Interviewer: The target is a GntR family transcriptional regulator from Sphingobacteriaceae.

Target sequence: MEFRDNKAIYLQIAEYVCEHILLEKWQADQKIPSVREMAVTLEVNPNTVMRTYELLQNKNIINNKRGIGFFVAEEAVANVKSYRKAQFMEDELPIVFRNIYLLNIDFEELQTRYNTFVKENF

Starting minibinder: GEEEWSEEENEDAFSFGELMELFKDYSEDKGGVLTLEQAEQFLSIVSGMFANKEEYEKFSAYAKEAVANQ

Modelled complex:
Amino acid sequence: MEFRDNKAIYLQIAEYVCEHILLEKWQADQKIPSVREMAVTLEVNPNTVMRTYELLQNKNIINNKRGIGFFVAEEAVANVKSYRKAQFMEDELPIVFRNIYLLNIDFEELQTRYNTFVKENF
Amino acid sequence: GEEEWSEEENEDAFSFGELMELFKDYSEDKGGVLTLEQAEQFLSIVSGMFANKEEYEKFSAYAKEAVANQ
């Protein structure tokens, strides 16, 4: 996994997990990789994964079952949506909208580009 | 009440030494001195990382004793 320099690694791992849940690659009550497995897969220190899983557990996105591991919470999709939508709308979208306004980008063109992007990436 | 545990051992569990390292890191993040409540929060967070209930109880006793002796 490639990490950006402008955001803490544990938050980027949180985005990775949240995205898998939103795309239904991981579904409610499904076991997710253990802290050890995730650390190996993403080539990160286990304490970074633990910090990520603590965050996601506190948001009721994942839960753990003692002696077994971590699982997608029953209401994970709704909780991920609440968490990520607020951050996106408040922190990212205004920057995008500023460029759309300043460059006179047509919403019809944006719709076309969005449809192509989804087709090519999902 | 009693906490439910899997009868199967967790193959991806951390060793006692690895859990001690994670606990040390957690303590440093909290200013180097933990309350009992913070130690219990740590145990809750990592409860899925123990091989079995015996290993959990062994580490739990260690962590609570460490807090008591600060």
């Amino acid at each position: 996994m490639e990490f950006r320099d402008n955001k803490a690694i544990y938050l980027q791992i949180a985005e990775y997990v949240c995205e898998h849940i939103l795309l239904e690659k991981w579904q409610a009550d499904q076991k997710i990789p253990s802290v050890r497995e995730m650390a190996v897969t993403l080539e990160v220190n286990p304490n970074t994964v633990m910090r990520t899983y603590e965050l996601l557990q506190n948001k009721n996105i994942i839960n753990n079952k003692r002696g077994i591991g971590f699982f997608v919470a029953e209401e994970a999709v709704a909780n991920v949506k609440s968490y990520r939508k607020a951050q996106f709308m408040e922190d990212e979208l205004p920057i995008v909208f500023r460029n759309i306004y300043l460059l006179n980008i047509d919403f019809e063109e944006l719709q076309t580009r969005y449809n192509t992007f989804v087709k090519e990436n999902f | 009440g009693e906490e439910e545990w899997s009868e199967e051992e967790n193959e991806d569990a951390f060793s006692f030494g690895e859990l001690m390292e994670l606990f040390k890191d957690y303590s440093e993040d909290k200013g180097g001195v933990l309350t009992l409540e913070q130690a219990e929060q740590f145990l809750s967070i990592v409860s899925g990382m123990f091989a079995n209930k015996e290993e959990y109880e062994k580490f739990s006793a260690y962590a609570k004793e460490a807090v008591a002796n600060q």

Designer: Every structure and binding outcome here is a computed prediction, not a measurement.

Interviewer: Should the binder substitution G48E go into affinity maturation?

Designer: Yes, predicted binding improves greatly. The loop glycine only brushes the target, whereas glutamate forms a salt bridge with target K31, hydrogen-bonds to the backbone of target G69 and rests against target S34, I68 and G69. These gains, with new contacts from binder Y26 and E40, apparently outweigh the hydrogen bonds lost by binder S47. This candidate becomes the template.

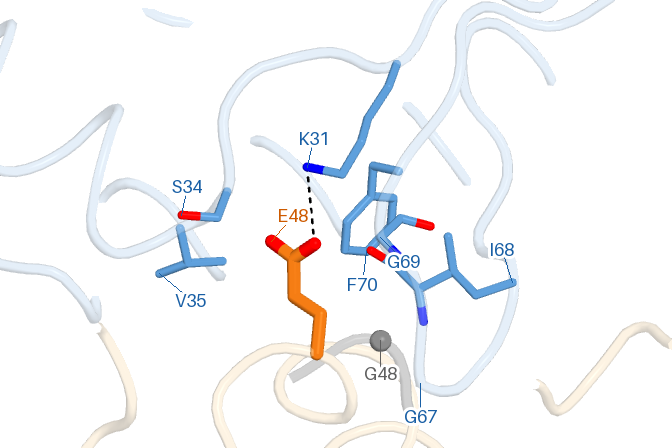
G48E beside target K31, S34, I68 and G69, with the old side chain gray, the new one orange and target residues blue. The close-ups each come from a single predicted structure, whose polar contacts are dashed; the text goes by what most predictions agree on, which may be fewer bonds.

Interviewer: Evaluate E48R: better binder, worse binder, or equivalent?

Designer: A far worse binder, as predicted. The candidate has no reliable pose, so its contacts are unknown. Plausibly, arginine replaces the attraction to target K31 with repulsion. The template keeps E48.

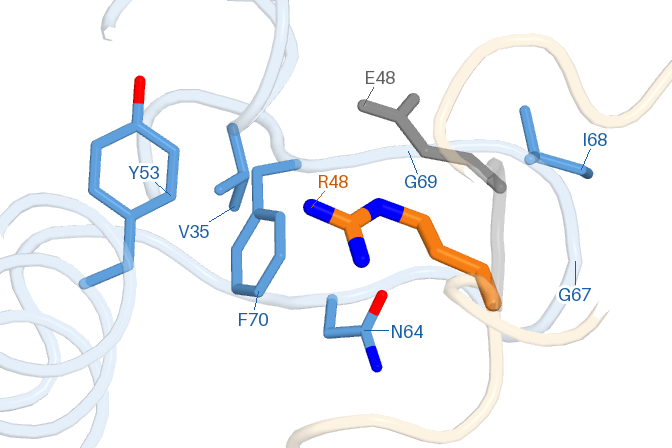
E48R with target V35, N64, I68 and G69.

Interviewer: Could Y26F+D29R strengthen binding?

Designer: No, predicted binding falls. In the binder's first helix, phenylalanine lies against target M50 and E54 but lacks the hydroxyl that bonded to E54. Arginine gains a salt bridge to target E54, yet brings positive charge close to target R51, which the aspartate only grazed. Either substitution could be responsible.

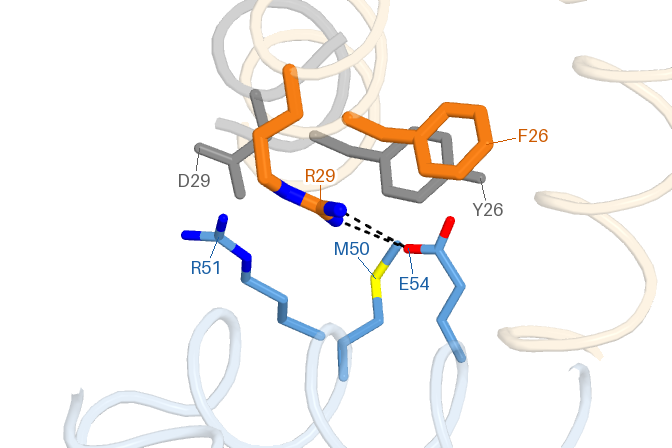
Y26F+D29R with target M50, R51 and E54.

Interviewer: Should D12N+E48S be carried forward?

Designer: No, it is expected to undermine binding. Binder loop residue 12 keeps its backbone hydrogen bond to target R36 and adds a hydrogen bond to target E37. Serine 48 still touches target I68 and G69 but loses the K31 salt bridge and the G69 backbone bond. That loss is a likely cause, though this pair cannot establish it.

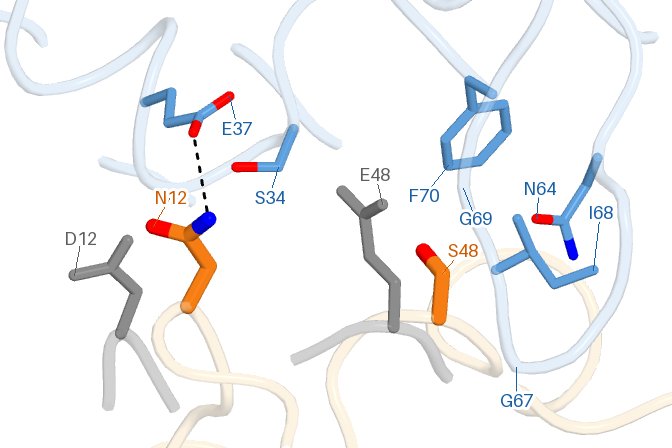
D12N+E48S with target S34, E37, I68 and G69.

Interviewer: Is E4L+M49D better, worse or equivalent?

Designer: Far better in the prediction. Binder loop residue 4 leans on target I68 before and after. At loop position 49, methionine only rested against target R36, while aspartate also hydrogen-bonds to target S34 and the backbone of V35 and R36. A short carboxylate suits the exposed backbone amides at the start of a helix, which may explain the gain, although neither substitution appears alone. Both enter the template.

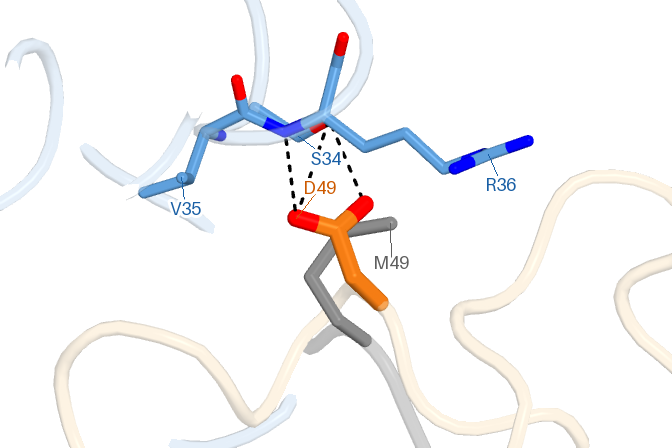
M49D with target S34, V35 and R36.

Interviewer: Could E3D raise affinity?

Designer: No, predicted binding stays about level. This loop glutamate only skims target I68, and the shorter aspartate makes no lasting contact, so there seems little to lose. The template is unchanged.

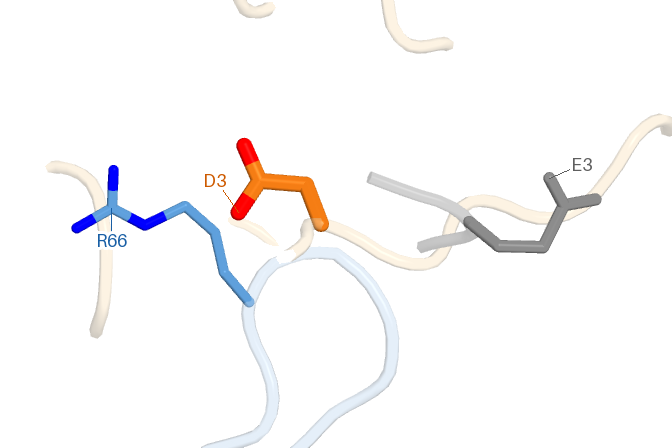
E3D with target R66, the old binder overlaid on the new pose.

Interviewer: Does A13S+F14L belong in the maturation round?

Designer: No, it weakens modelled binding. Binder loop residue 13 hardly reaches target R36 in either form. Its neighbour F14 lies against both target R36 and P46, whereas leucine retains only R36. The broad ring may be needed to span the two, though the serine could also contribute.

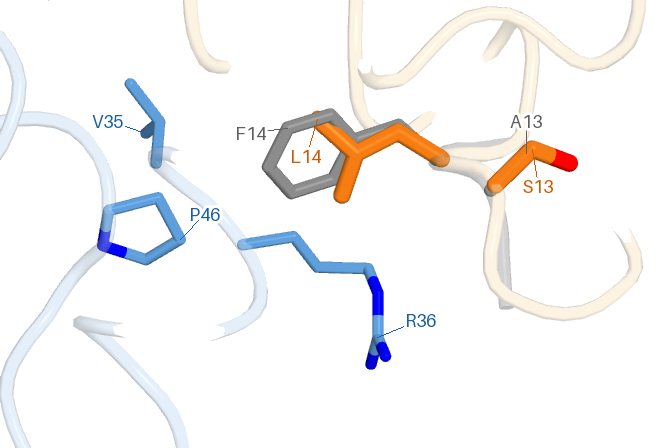
A13S+F14L with target V35, R36 and P46.

Interviewer: How does Y56F compare with the template?

Designer: It is predicted to be equivalent. This tyrosine in the binder's third helix hydrogen-bonds to target R66, and phenylalanine rests against that arginine instead. The hydroxyl seems dispensable, perhaps because binder Q41 and S44 gain hydrogen bonds to target Q57 and N64. Y56 stays.

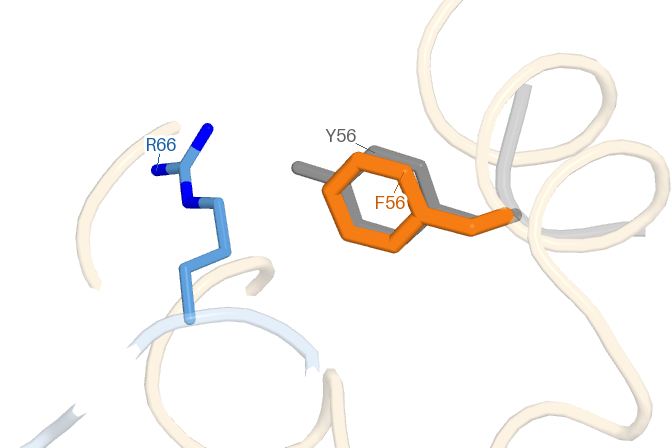
Y56F with target R66.

Interviewer: Could E48L+D49E tighten binding?

Designer: No, computed binding drops sharply. Leucine still touches target S34 and I68 but cannot pair with target K31. Glutamate 49 keeps the charge and the bond to the target V35 backbone, but loses the hydrogen bonds to target S34 and R36. This suggests that charge matters at 48 and length at 49, though their shares cannot be separated.

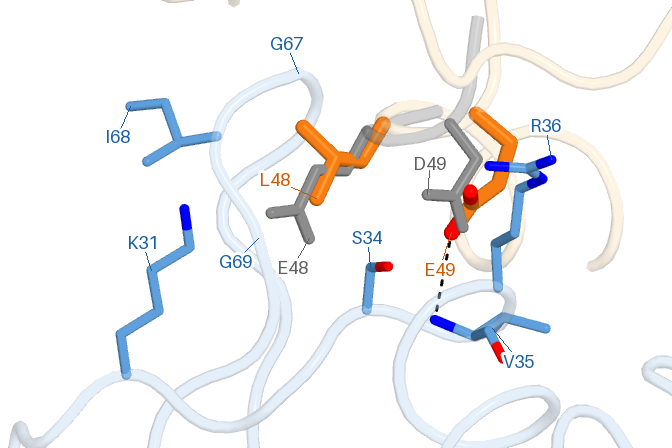
E48L+D49E with target K31, S34, V35, R36 and I68.

Interviewer: Should Y26H+I45N go forward?

Designer: No, it is predicted to impair binding. Binder Y26 sits against target M50 and E54 and hydrogen-bonds to the latter, while histidine scarcely reaches the target. In the binder's second helix, I45 covers target M50, E54 and F70. Asparagine keeps only F70 and adds a hydrogen bond to target Q57. Both substitutions withdraw contact from the nonpolar M50, a plausible cost.

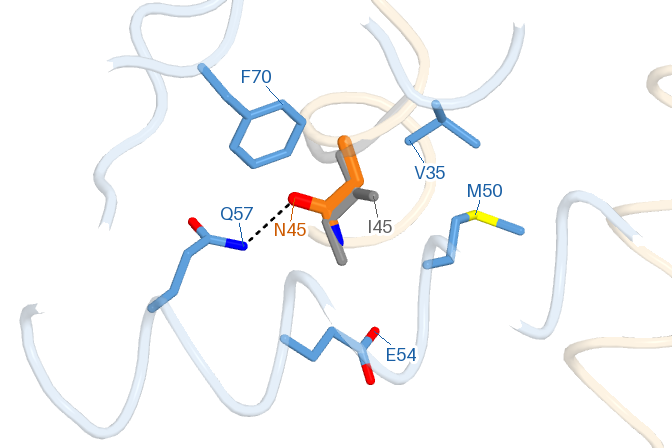
I45N with target M50, E54, Q57 and F70.

Interviewer: Evaluate L4R+L43Q: better, worse or equivalent?

Designer: Equivalent, as modelled. Arginine lies against target I68 as leucine did, presumably through its long carbon chain. Binder L43, in the second helix, only grazes target R66, and glutamine has no persistent contact. The salt bridge from binder E40 to target R66 disappears, perhaps offset by new contacts from binder Q41 and V46. Neither substitution is kept.

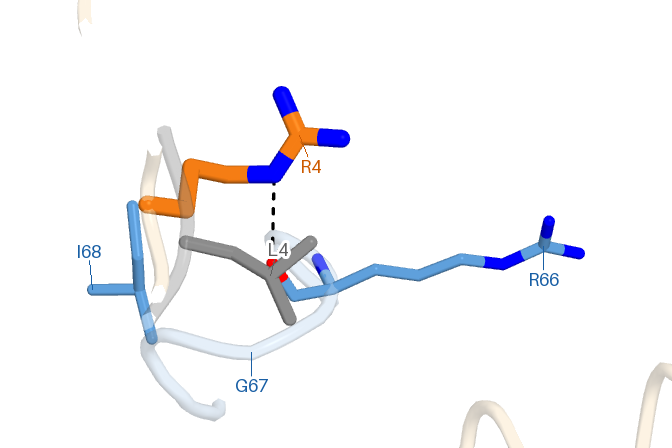
L4R with target R66, G67 and I68.

Interviewer: Could E40R+I45F boost affinity?

Designer: No, predicted affinity declines. In the binder's second helix, arginine 40 gives up the salt bridge to target R66 and finds no stable partner. Phenylalanine 45 keeps target E54 and F70 but trades M50 for Q57. Binder Y26 also loses target E54, and binder V46 loses target M50. The larger ring may disturb its neighbours, but the charge reversal could matter too.

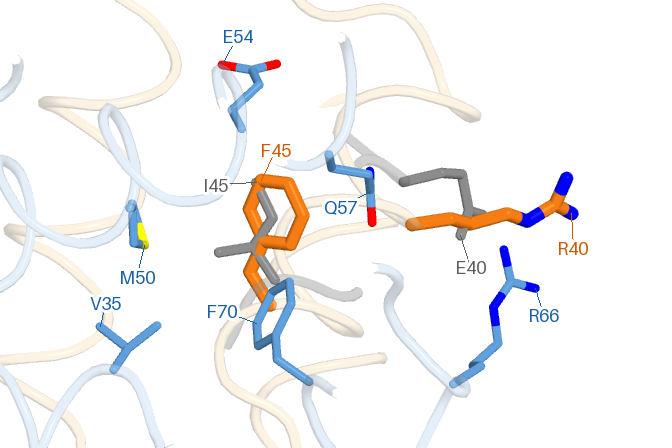
E40R+I45F with target M50, E54, Q57, R66 and F70.

Interviewer: Should Q41N go into the maturation round?

Designer: It is optional, since predicted binding is essentially unaffected. This second-helix glutamine lightly touches target E54 and Q57, and asparagine just brushes E54. The position appears peripheral, and the template retains Q41.

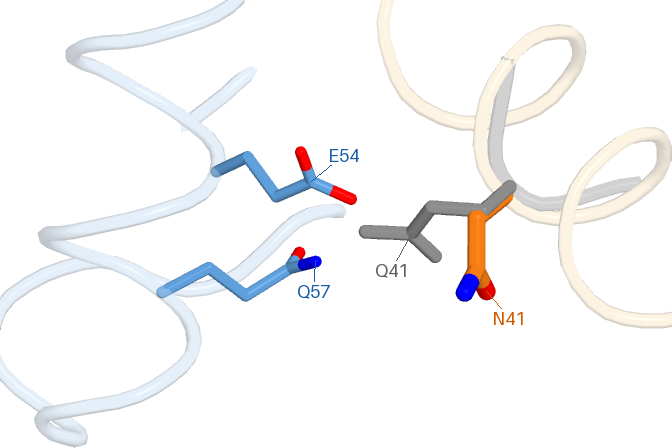
Q41N with target E54 and Q57.

Interviewer: Is W5F+D12E a better, worse or equivalent binder?

Designer: Equivalent, by prediction. Either ring at binder loop position 5 rests on target G67. Glutamate 12 preserves the backbone hydrogen bond to target R36 and adds a salt bridge to it. The contacts do not explain why that brings no gain. The template stands.

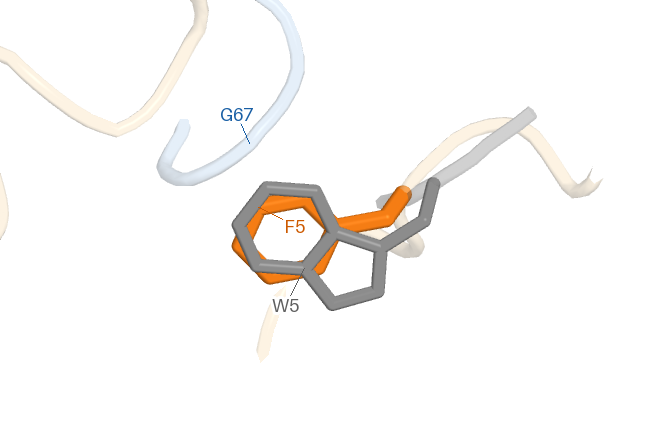
W5F with target G67.

Interviewer: Could D12N alone improve binding?

Designer: No, binding is expected to stay level. The hydrogen bond to target R36 persists, as suits a contact made through the backbone, and D12 stays. This points to E48S as the liability in D12N+E48S, although that candidate had an earlier template.

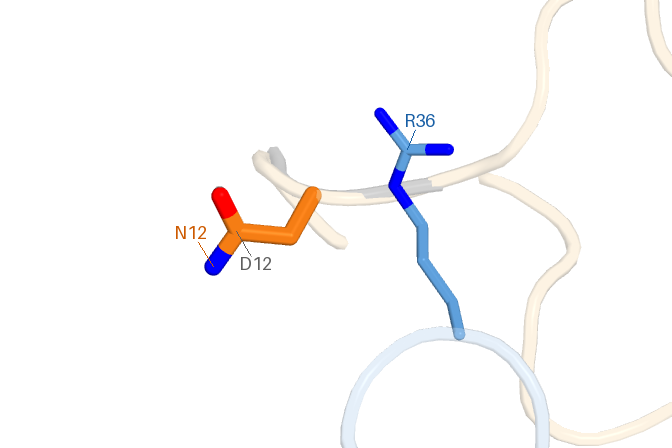
D12N with target R36.

Interviewer: Should Y26S be taken forward?

Designer: No, it lowers predicted binding. Serine loses the tyrosine's contact with target M50 and E54, including the hydrogen bond to E54. It still has a hydroxyl, but seems too short to deliver it or to cover the methionine.

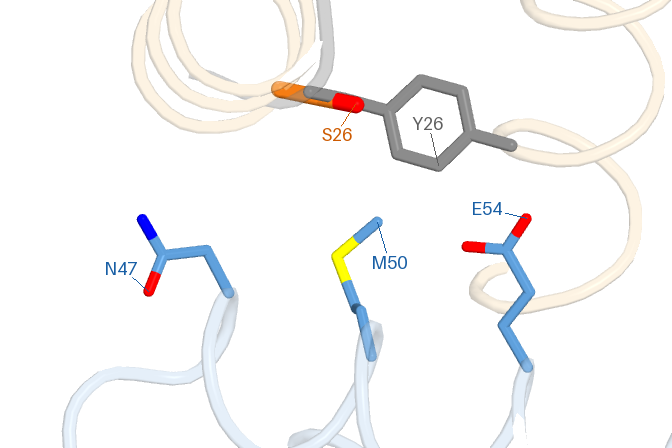
Y26S with target N47, M50 and E54.

Interviewer: Which design is best overall?

Designer: The template carrying E4L+G48E+M49D. It is predicted to bind far better than the starting design, with a confidently modelled interface.

Its sequence: GEELWSEEENEDAFSFGELMELFKDYSEDKGGVLTLEQAEQFLSIVSEDFANKEEYEKFSAYAKEAVANQ

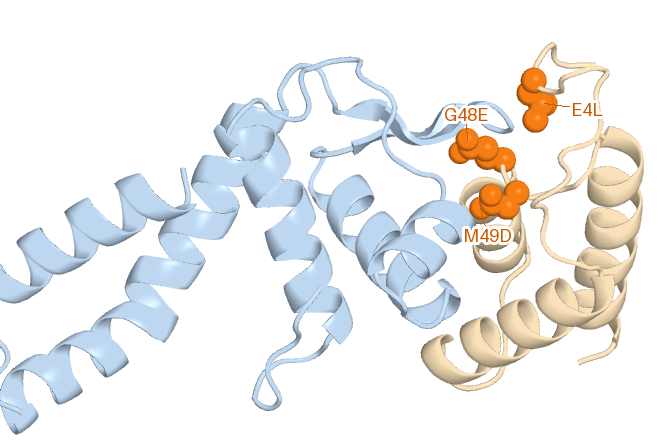
The whole final complex, with the target pale blue, the binder pale orange and the side chains of E4L+G48E+M49D as orange spheres.

Interviewer: What does this target want from a binder?

Designer: Above all, the predictions favor two acidic loop residues: glutamate at binder 48 to reach target K31 and the G69 backbone, and aspartate at binder 49 to meet target S34, V35 and R36. They also favor tyrosine at binder 26 and isoleucine at 45 over target M50 and E54, and phenylalanine at binder 14 across target R36 and P46. The evidence for 14, 45 and 49 comes only from paired substitutions. Binder positions 3, 4, 5, 12, 41, 43 and 56 appear to tolerate the alternatives seen here.

The predictions argue against arginine at binder 48 and serine at 26. With less certainty about the individual cause, they also disfavor a neutral residue at 48, a longer acid at 49, a polar or aromatic one at 45, leucine at 14, and positive charge at 29 or 40, near target R51 and R66.